Q: A histidine on a strand of the target sits in the middle of this site. What is the protein, and what binds there?

A: The target is a WYL domain-containing protein from Paracoccaceae, possibly just one domain, and the candidate binder is a 93-residue miniprotein. Every structure and outcome here is computed, not measured.

Q: Take this as the target: MLCRLYRALDVRPSSYYRTDMPAAQTADLAQLHAAIADCRPVRFDYTDLAEQESSRSVLPLALVHPPQGVKLLAWCQKTEGYRQFFVRMMRGIAPEPGDFAQSRMALLQGLVEKEGA

And this as the starting binder: GEEIEDFEKVEDDDGNIIFRKKLEIDGKEVELEIRIIEEEEKSFELILIIDDEERYVTIPFKLKDISKKEIREKINLLIKIFKKFILYNKDDQ

The two are predicted to dock like this:
């Protein structure tokens, strides 16, 4: 209970949580965190930095918190490659059927080894 | 990963169990944390953090039936991901 509430209200201890993050983005982070742990595919609508909109279906692998804002590291099924997505540019995150647990470690290794990730 | 022993066990303000240790990665001091998450489905998080910069990577895993060897392998991957996406990211250029 506390760990789930802790994630819903503050995904990380305050030293890791950005105070300028909207409440809706905090809920998105909690949802992505659970999907990564459960090896659950997700879909979402995405606006890239060139303002191009697309629908994405991904295998979520890790969250990184660089200064530019939190990003999801994922295997994008549409492009069949690794991508980084700014969480603030996602909309409508939803789970999809599937379970990529048996592939997860290979995907994480590929994330490290492949260019363009 | 080779130095998975010698973690300090601590408890955060909410009572969550954290195993942590300091590492040096390419001349930078970083903190490795293993956070135990006690929910209906027990899990853990692997986190690498640069102190004072609020930059980190996190990967959660299910806790069930995990061995010391499996944790070591995950930590080694976490270190590589941290180097690639936090220390030496493309945005550096």
């Amino acid at each position: 209970m506390l760990c789930r509430l802790y994630r819903a209200l503050d995904v990380r201890p305050s030293s890791y949580y950005r105070t300028d993050m909207p409440a809706a983005q905090t809920a998105d982070l909690a949802q992505l965190h659970a999907a990564i742990a459960d090896c659950r595919p997700v879909r979402f609508d995405y606006t890239d930095l060139a303002e191009q909109e697309s629908s994405r279906s991904v295998l979520p692998l890790a969250l990184v918190h660089p200064p530019q804002g939190v990003k999801l590291l994922a295997w994008c099924q549409k492009t069949e490659g690794y991508r980084q997505f700014f969480v603030r540019m996602m909309r409508g995150i939803a789970p999809e059927p599937g379970d990529f647990a048996q592939s997860r470690m290979a995907l994480l290794q590929g994330l490290v080894e492949k260019e363009g990730a | 990963g080779e130095e998975i022993e010698d973690f300090e066990k601590v408890e955060d303000d909410d009572g969550n169990i954290i195993f942590r240790k300091k590492l040096e990665i390419d001349g930078k001091e970083v903190e490795l944390e293993i956070r135990i998450i006690e929910e209906e489905e027990k899990s853990f998080e692997l986190i690498l953090i640069i102190d004072d910069e609020e930059r980190y990577v996190t990967i959660p895993f299910k806790l069930k039936d995990i061995s010391k060897k499996e944790i070591r392998e995950k930590i080694n991957l976490l270190i590589k991901i941290f180097k690639k996406f936090i220390l030496y990211n493309k945005d550096d250029q």

How do they meet?

A: The binder's fifth strand pairs with the target's backbone at Leu63 and that histidine, His65. The binder's helix lies against target Leu108, Leu111 and Val112.

Q: What is the expected outcome of E54V with Y56V?

A: Probably diminished binding. On the binder's strands, position 54 has only glancing contact either way. Val56 keeps the backbone bond to target His65 but loses tyrosine's additional hydrogen bond and its contact with target Arg12.

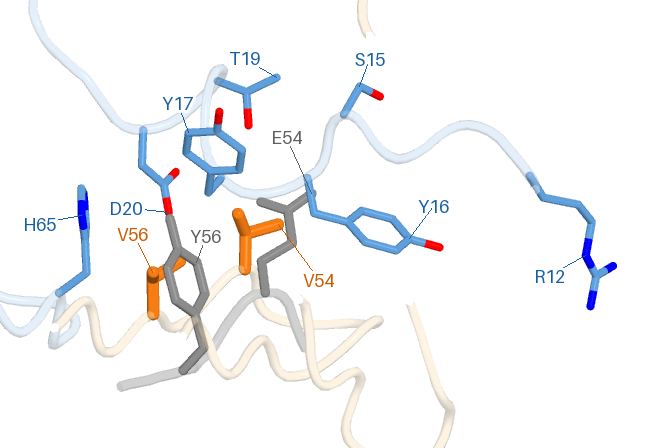
Y56V and E54V near target Arg12, Tyr16 and His65, with old side chains gray, new ones orange and the target blue. In every panel, a dashed line is a polar contact in that particular model; some don't hold up in repeat predictions, and the text doesn't count them.

Q: How does predicted affinity change with R35D and Y56Q?

A: It holds steady. Gln56 also keeps the backbone bond and now meets target Leu5. Asp35, replacing an unengaged arginine, forms a salt bridge with target Arg4, possibly offsetting the lost tyrosine contacts.

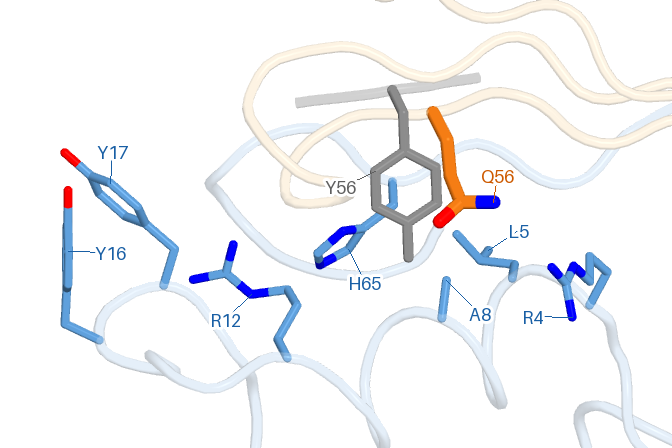
Y56Q with target Leu5, Arg12 and His65.

Q: Which binds more strongly, Y56F with I86N or the starting design?

A: The starting design, by prediction. Phe56 lacks the hydroxyl for bonding to target His65, and polar Asn86 gives up the helix's light touch on target Val64 through Pro66. Either could matter.

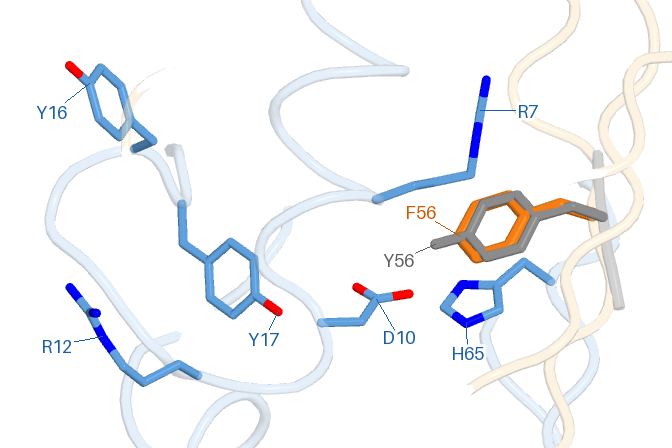
Y56F with target Arg12 and His65.

Q: Do P60Y and K90S hurt binding?

A: Yes, in the prediction. Loop position 90 stays unengaged. Tyr60 meets the same target residues as proline, His33, Ile36 and Ala37, but the binder shifts and its Glu45 loses His33. The larger ring may fit poorly.

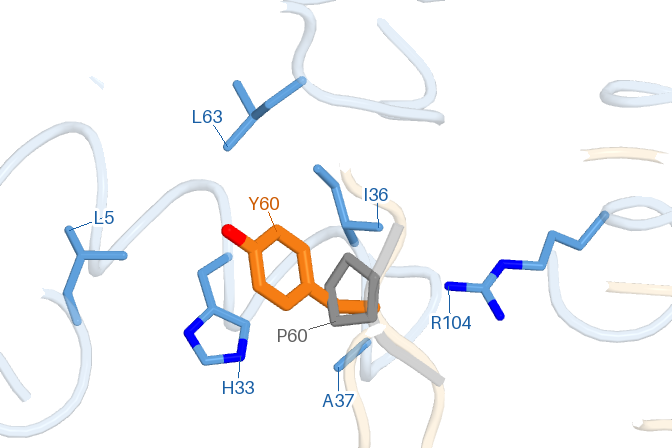
P60Y with target His33, Ile36 and Ala37.

Q: What should we expect from I49V with Y56L?

A: Probably unchanged binding. Both new strand residues reach target Tyr16, and Leu56 keeps the backbone bond to His65. Tyrosine's hydroxyl therefore looks dispensable.

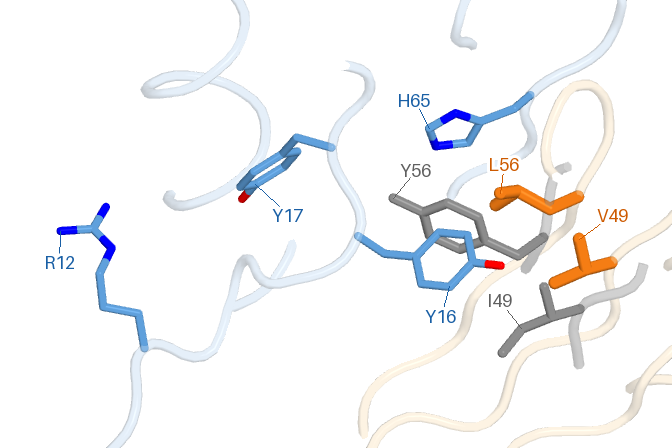
Y56L and I49V with target Tyr16 and His65.

Q: What do K62L and K84I do to predicted affinity?

A: It rises, making this the best design so far. Strand residue 62 loses its salt bridge to target Asp38. On the helix, Lys84's hydrogen bonds to the target's backbone give way to Ile84 resting against Val112, Glu115 and Gly116. Binder Phe85, Ile86 and Asn89 also gain contacts, so closer seating of the helix may outweigh the lost bonds.

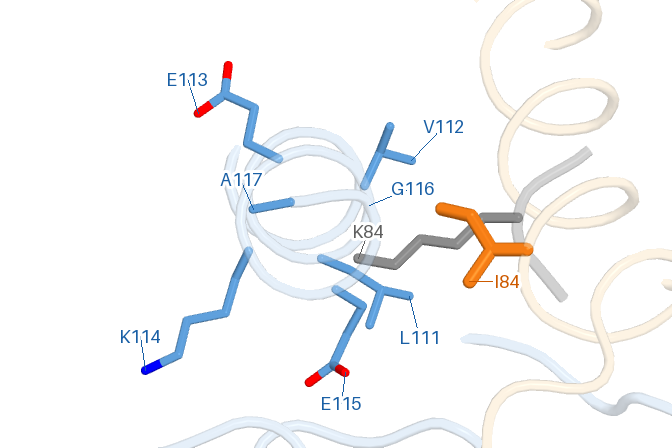
K84I with target Val112, Glu115 and Gly116.

Q: How does adding E41R and E45R rank against that?

A: The variant appears stronger and becomes the best design so far, carrying all four swaps. Loop residue Arg41 forms a salt bridge with target Asp38, which glutamate would repel. Strand residue Arg45 still touches target His33 but loses hydrogen bonds to it, Ser14 and Ser15. The binder shifts, bringing its Phe7 against target Leu9 and Arg12. Neither swap can be credited alone.

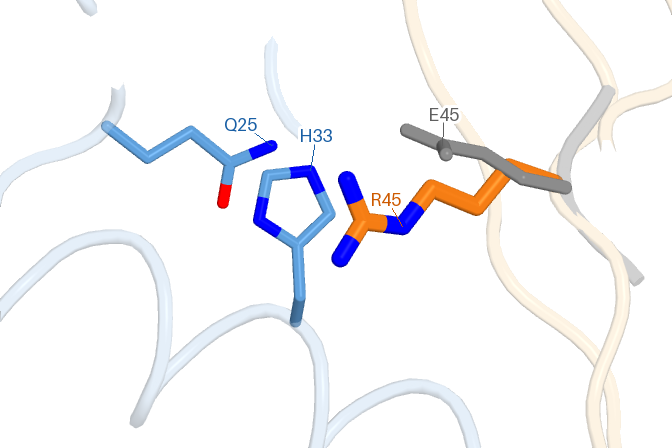
E45R with target Gln25 and His33, the old binder overlaid on the new pose.

Q: Do D6E and R55P harm binding?

A: Yes, predicted binding drops sharply. Loop position 6 loses only a faint touch on target Asp10. Position 55 leaves target Pro67 for Tyr16, and binder Phe7 disengages. Proline lacks a backbone NH and may distort the pairing strand.

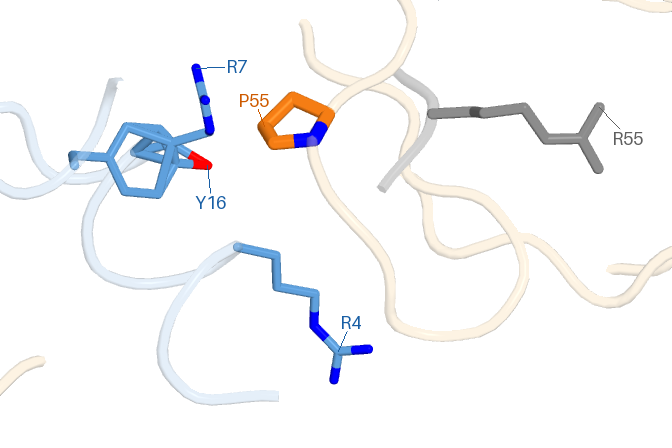
R55P with target Arg4, Arg7 and Tyr16, the old binder overlaid on the new pose.

Q: What is the likely result of E31I with I84L?

A: Probably no change in binding. Strand position 31 stays clear of the target, and Leu84 covers the same target Val112, Glu115 and Gly116 as isoleucine. Either nonpolar shape seems to serve.

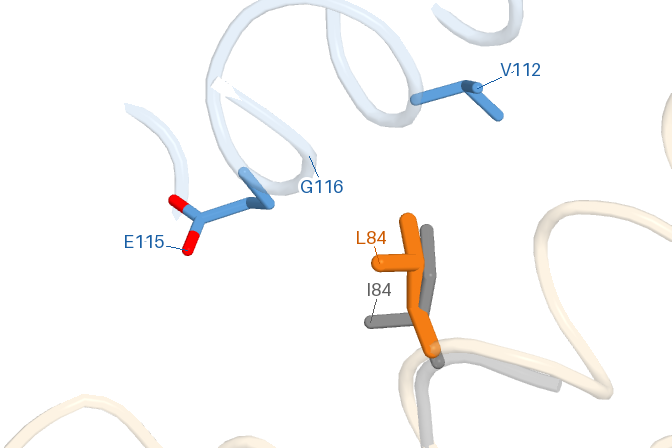
I84L with target Val112, Glu115 and Gly116.

Q: How does predicted affinity respond to D6E with Y56L?

A: It stays level. Glu6 is unengaged, and Leu56 retains its packing and backbone bond with target His65. Tolerance of D6E here points to the proline as the earlier problem.

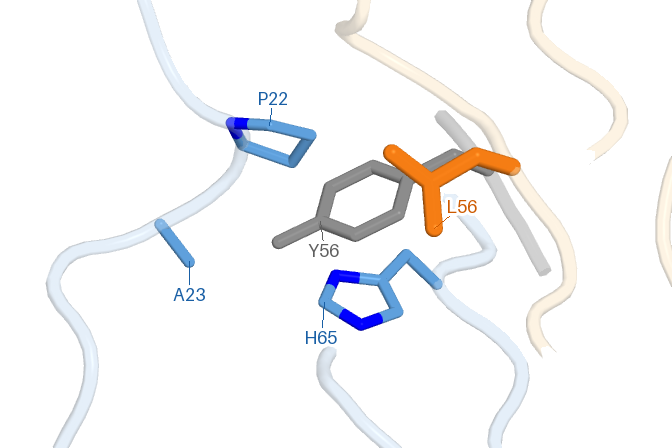
Y56L with target Pro22, Ala23 and His65.

Q: Which is stronger, D65S with I71H or the best design so far?

A: The best design so far is predicted to bind more strongly. Loop residue 65 loses target Arg4, and helix residue 71 loses Ala8 and Leu9, a nonpolar patch that probably suits isoleucine better than histidine.

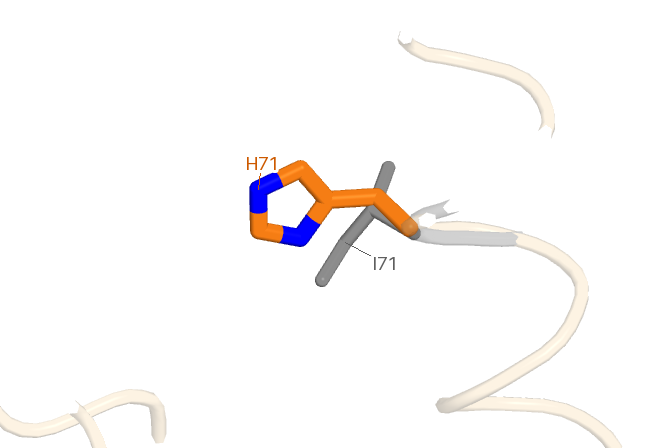
I71H, the old binder overlaid on the new pose, with no target residue close enough to draw.

Q: Do E5K and R35E weaken binding?

A: No, predicted binding is essentially unchanged. Lys5 removes a like-charge pairing with target Asp10 but only grazes it, while Glu35 loses target Met21 and Pro22. The effects may be small or may cancel.

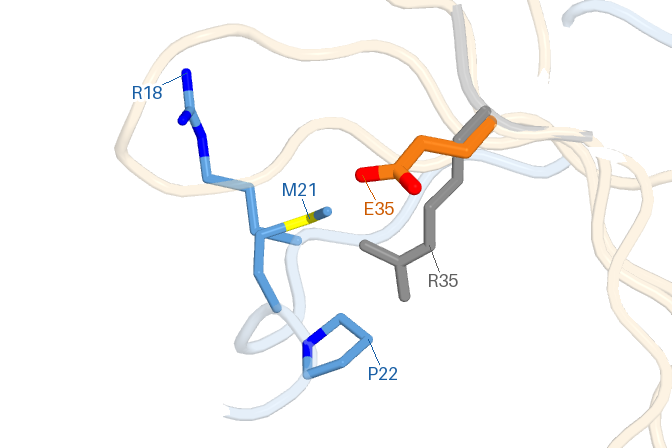
R35E with target Arg18, Met21 and Pro22.

Q: What is expected of I34R with I36W?

A: Probably weaker binding. These strand isoleucines touch target Leu9 and Leu2, respectively, and neither replacement keeps its contact. Charge and bulk may both be awkward against those leucines.

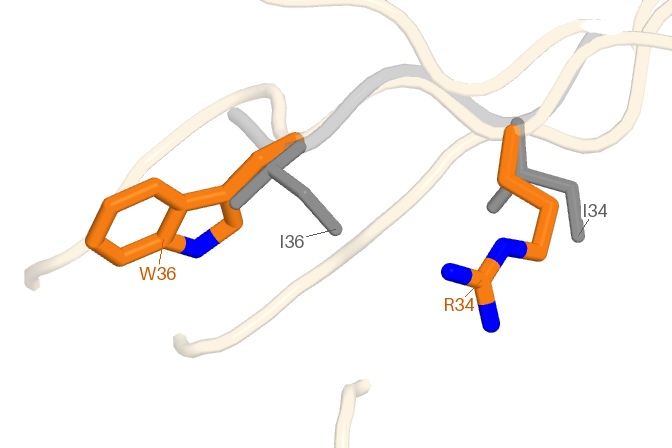
I36W and I34R, the old binder overlaid on the new pose, with no target residue close enough to draw.

Q: Where does predicted affinity go with R20K and D65E?

A: It stays about the same. Strand position 20 remains unengaged. The longer Glu65 trades target Arg4 for a salt bridge with Arg104, perhaps compensating as binder Phe7 loses its contacts.

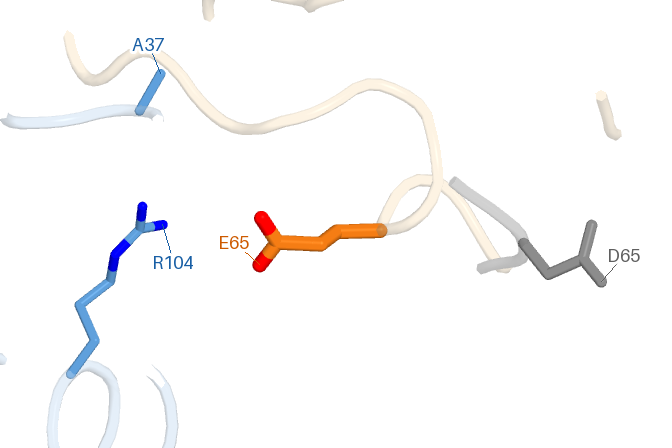
D65E with target Ala37 and Arg104.

Q: How do I36L and I59M rank against the best design so far?

A: They look far weaker, and no reliable bound arrangement emerges. Binder Ile36 and Ile59 normally touch target Leu2 and Ala62. Isoleucine's branching favors strands, which may matter, but there are no dependable new contacts to explain the drop.

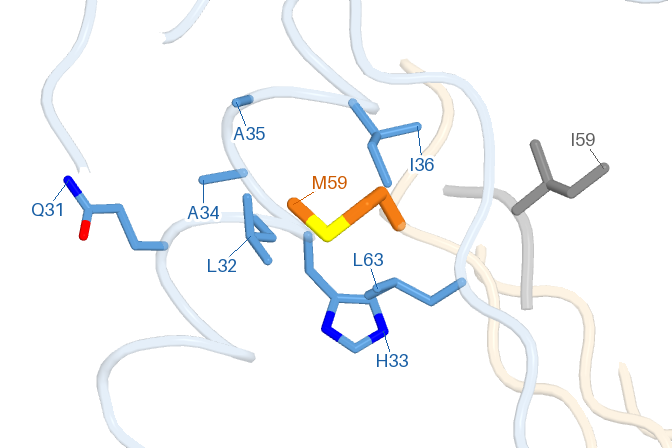
I59M near target His33, Ile36 and Leu63, the variant overlaid on the earlier pose.

Q: Are E11M and R20W damaging?

A: No, modelled binding is about the same. Strand position 11 trades a brush with target Tyr16 through Arg18 for one with Leu9, and Trp20 finds no steady partner. Nonpolar surface probably adds little unless it gets buried.

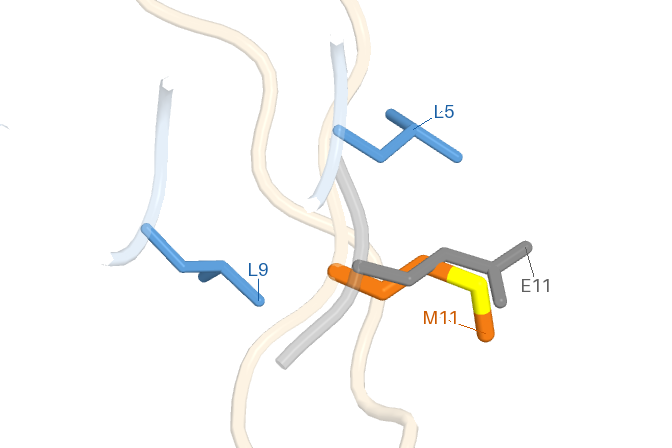
E11M with target Leu5 and Leu9, the old binder overlaid on the new pose.

Q: What outcome is expected for F61V with K90T?

A: Probably much weaker binding. Phe61 lies against target Arg104, which the smaller valine hardly reaches. In this design, Lys90 bonds to target Gln84 and forms a salt bridge with Glu115, and threonine loses both. Either loss could contribute.

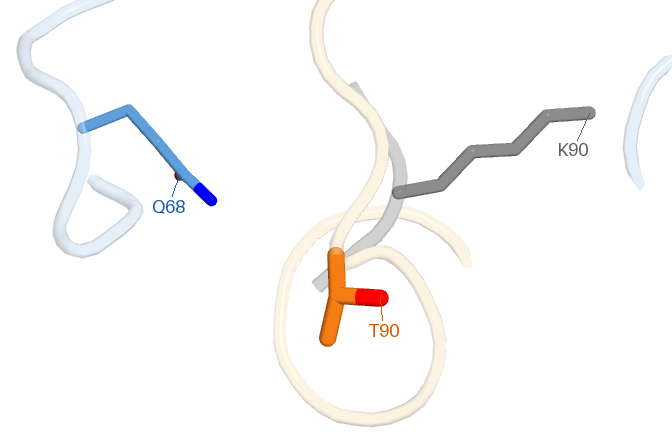
K90T with target Gln68, the old binder overlaid on the new pose.

Q: What happens to predicted affinity with E11D and E53Q?

A: It holds. Both positions stay at the fringe, with Asp11 skimming target Arg18 and Gln53 skimming target Asp20 through Pro22.

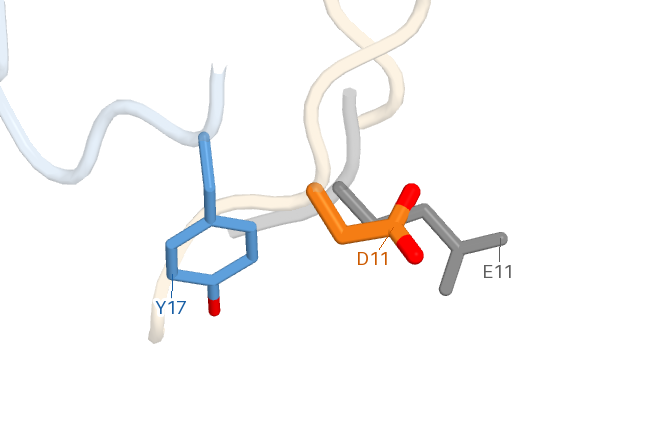
E11D with target Tyr17.

Q: Which is stronger, F61I with K80I or the best design so far?

A: The best design so far, by a wide predicted margin, and the variant has no trustworthy pose. The swaps replace the ring against target Arg104 and the helix lysine against Val112. Both variants lacking Phe61 fare badly, suggesting the ring matters, though each has a second swap.

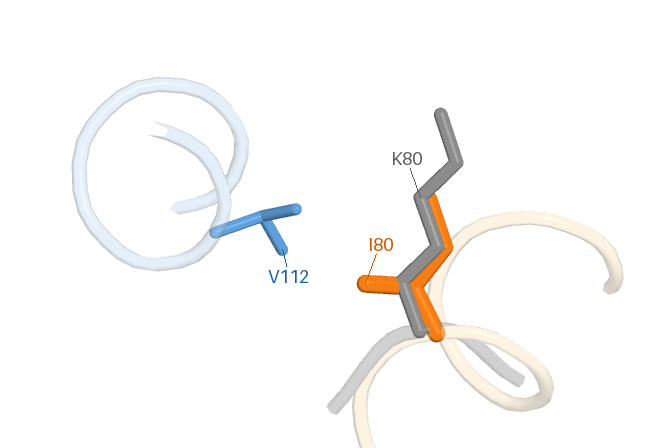
K80I with target Val112, the variant overlaid on the earlier pose.

Q: Which design is best overall?

A: The one carrying E41R, E45R, K62L and K84I, which has a confidently predicted interface and is expected to bind better than the start: GEEIEDFEKVEDDDGNIIFRKKLEIDGKEVELEIRIIEEERKSFRLILIIDDEERYVTIPFLLKDISKKEIREKINLLIKIFKIFILYNKDDQ

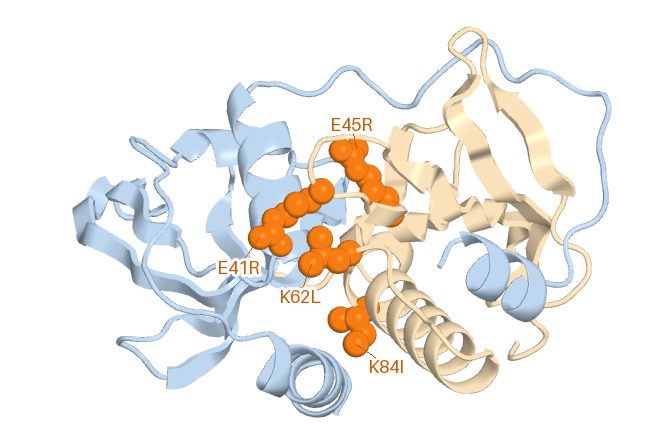
The final complex, with the target pale blue, the binder pale orange and changed side chains as orange spheres.

Q: What does this target want from a binder?

A: The predictions favor an intact strand paired with target Leu63 and His65, with binder Ile59 against Ala62, compact Pro60 by His33 and aromatic Phe61 against Arg104. Position 56 accepts leucine as well as tyrosine.

They also favor nonpolar helix residues at 77, 81, 84 and 85 along the target's Leu108 to Gly116 stretch, and isoleucines at 34, 36 and 71 against its Leu2, Ala8 and Leu9. At the edges, binder Arg41 and Lys90 complement target Asp38 and Glu115.

They disfavor proline at 55, bulk at 60, losing the ring at 61, and polar or oversized replacements for those isoleucines. Because the swaps come in pairs, each single-position preference remains an inference.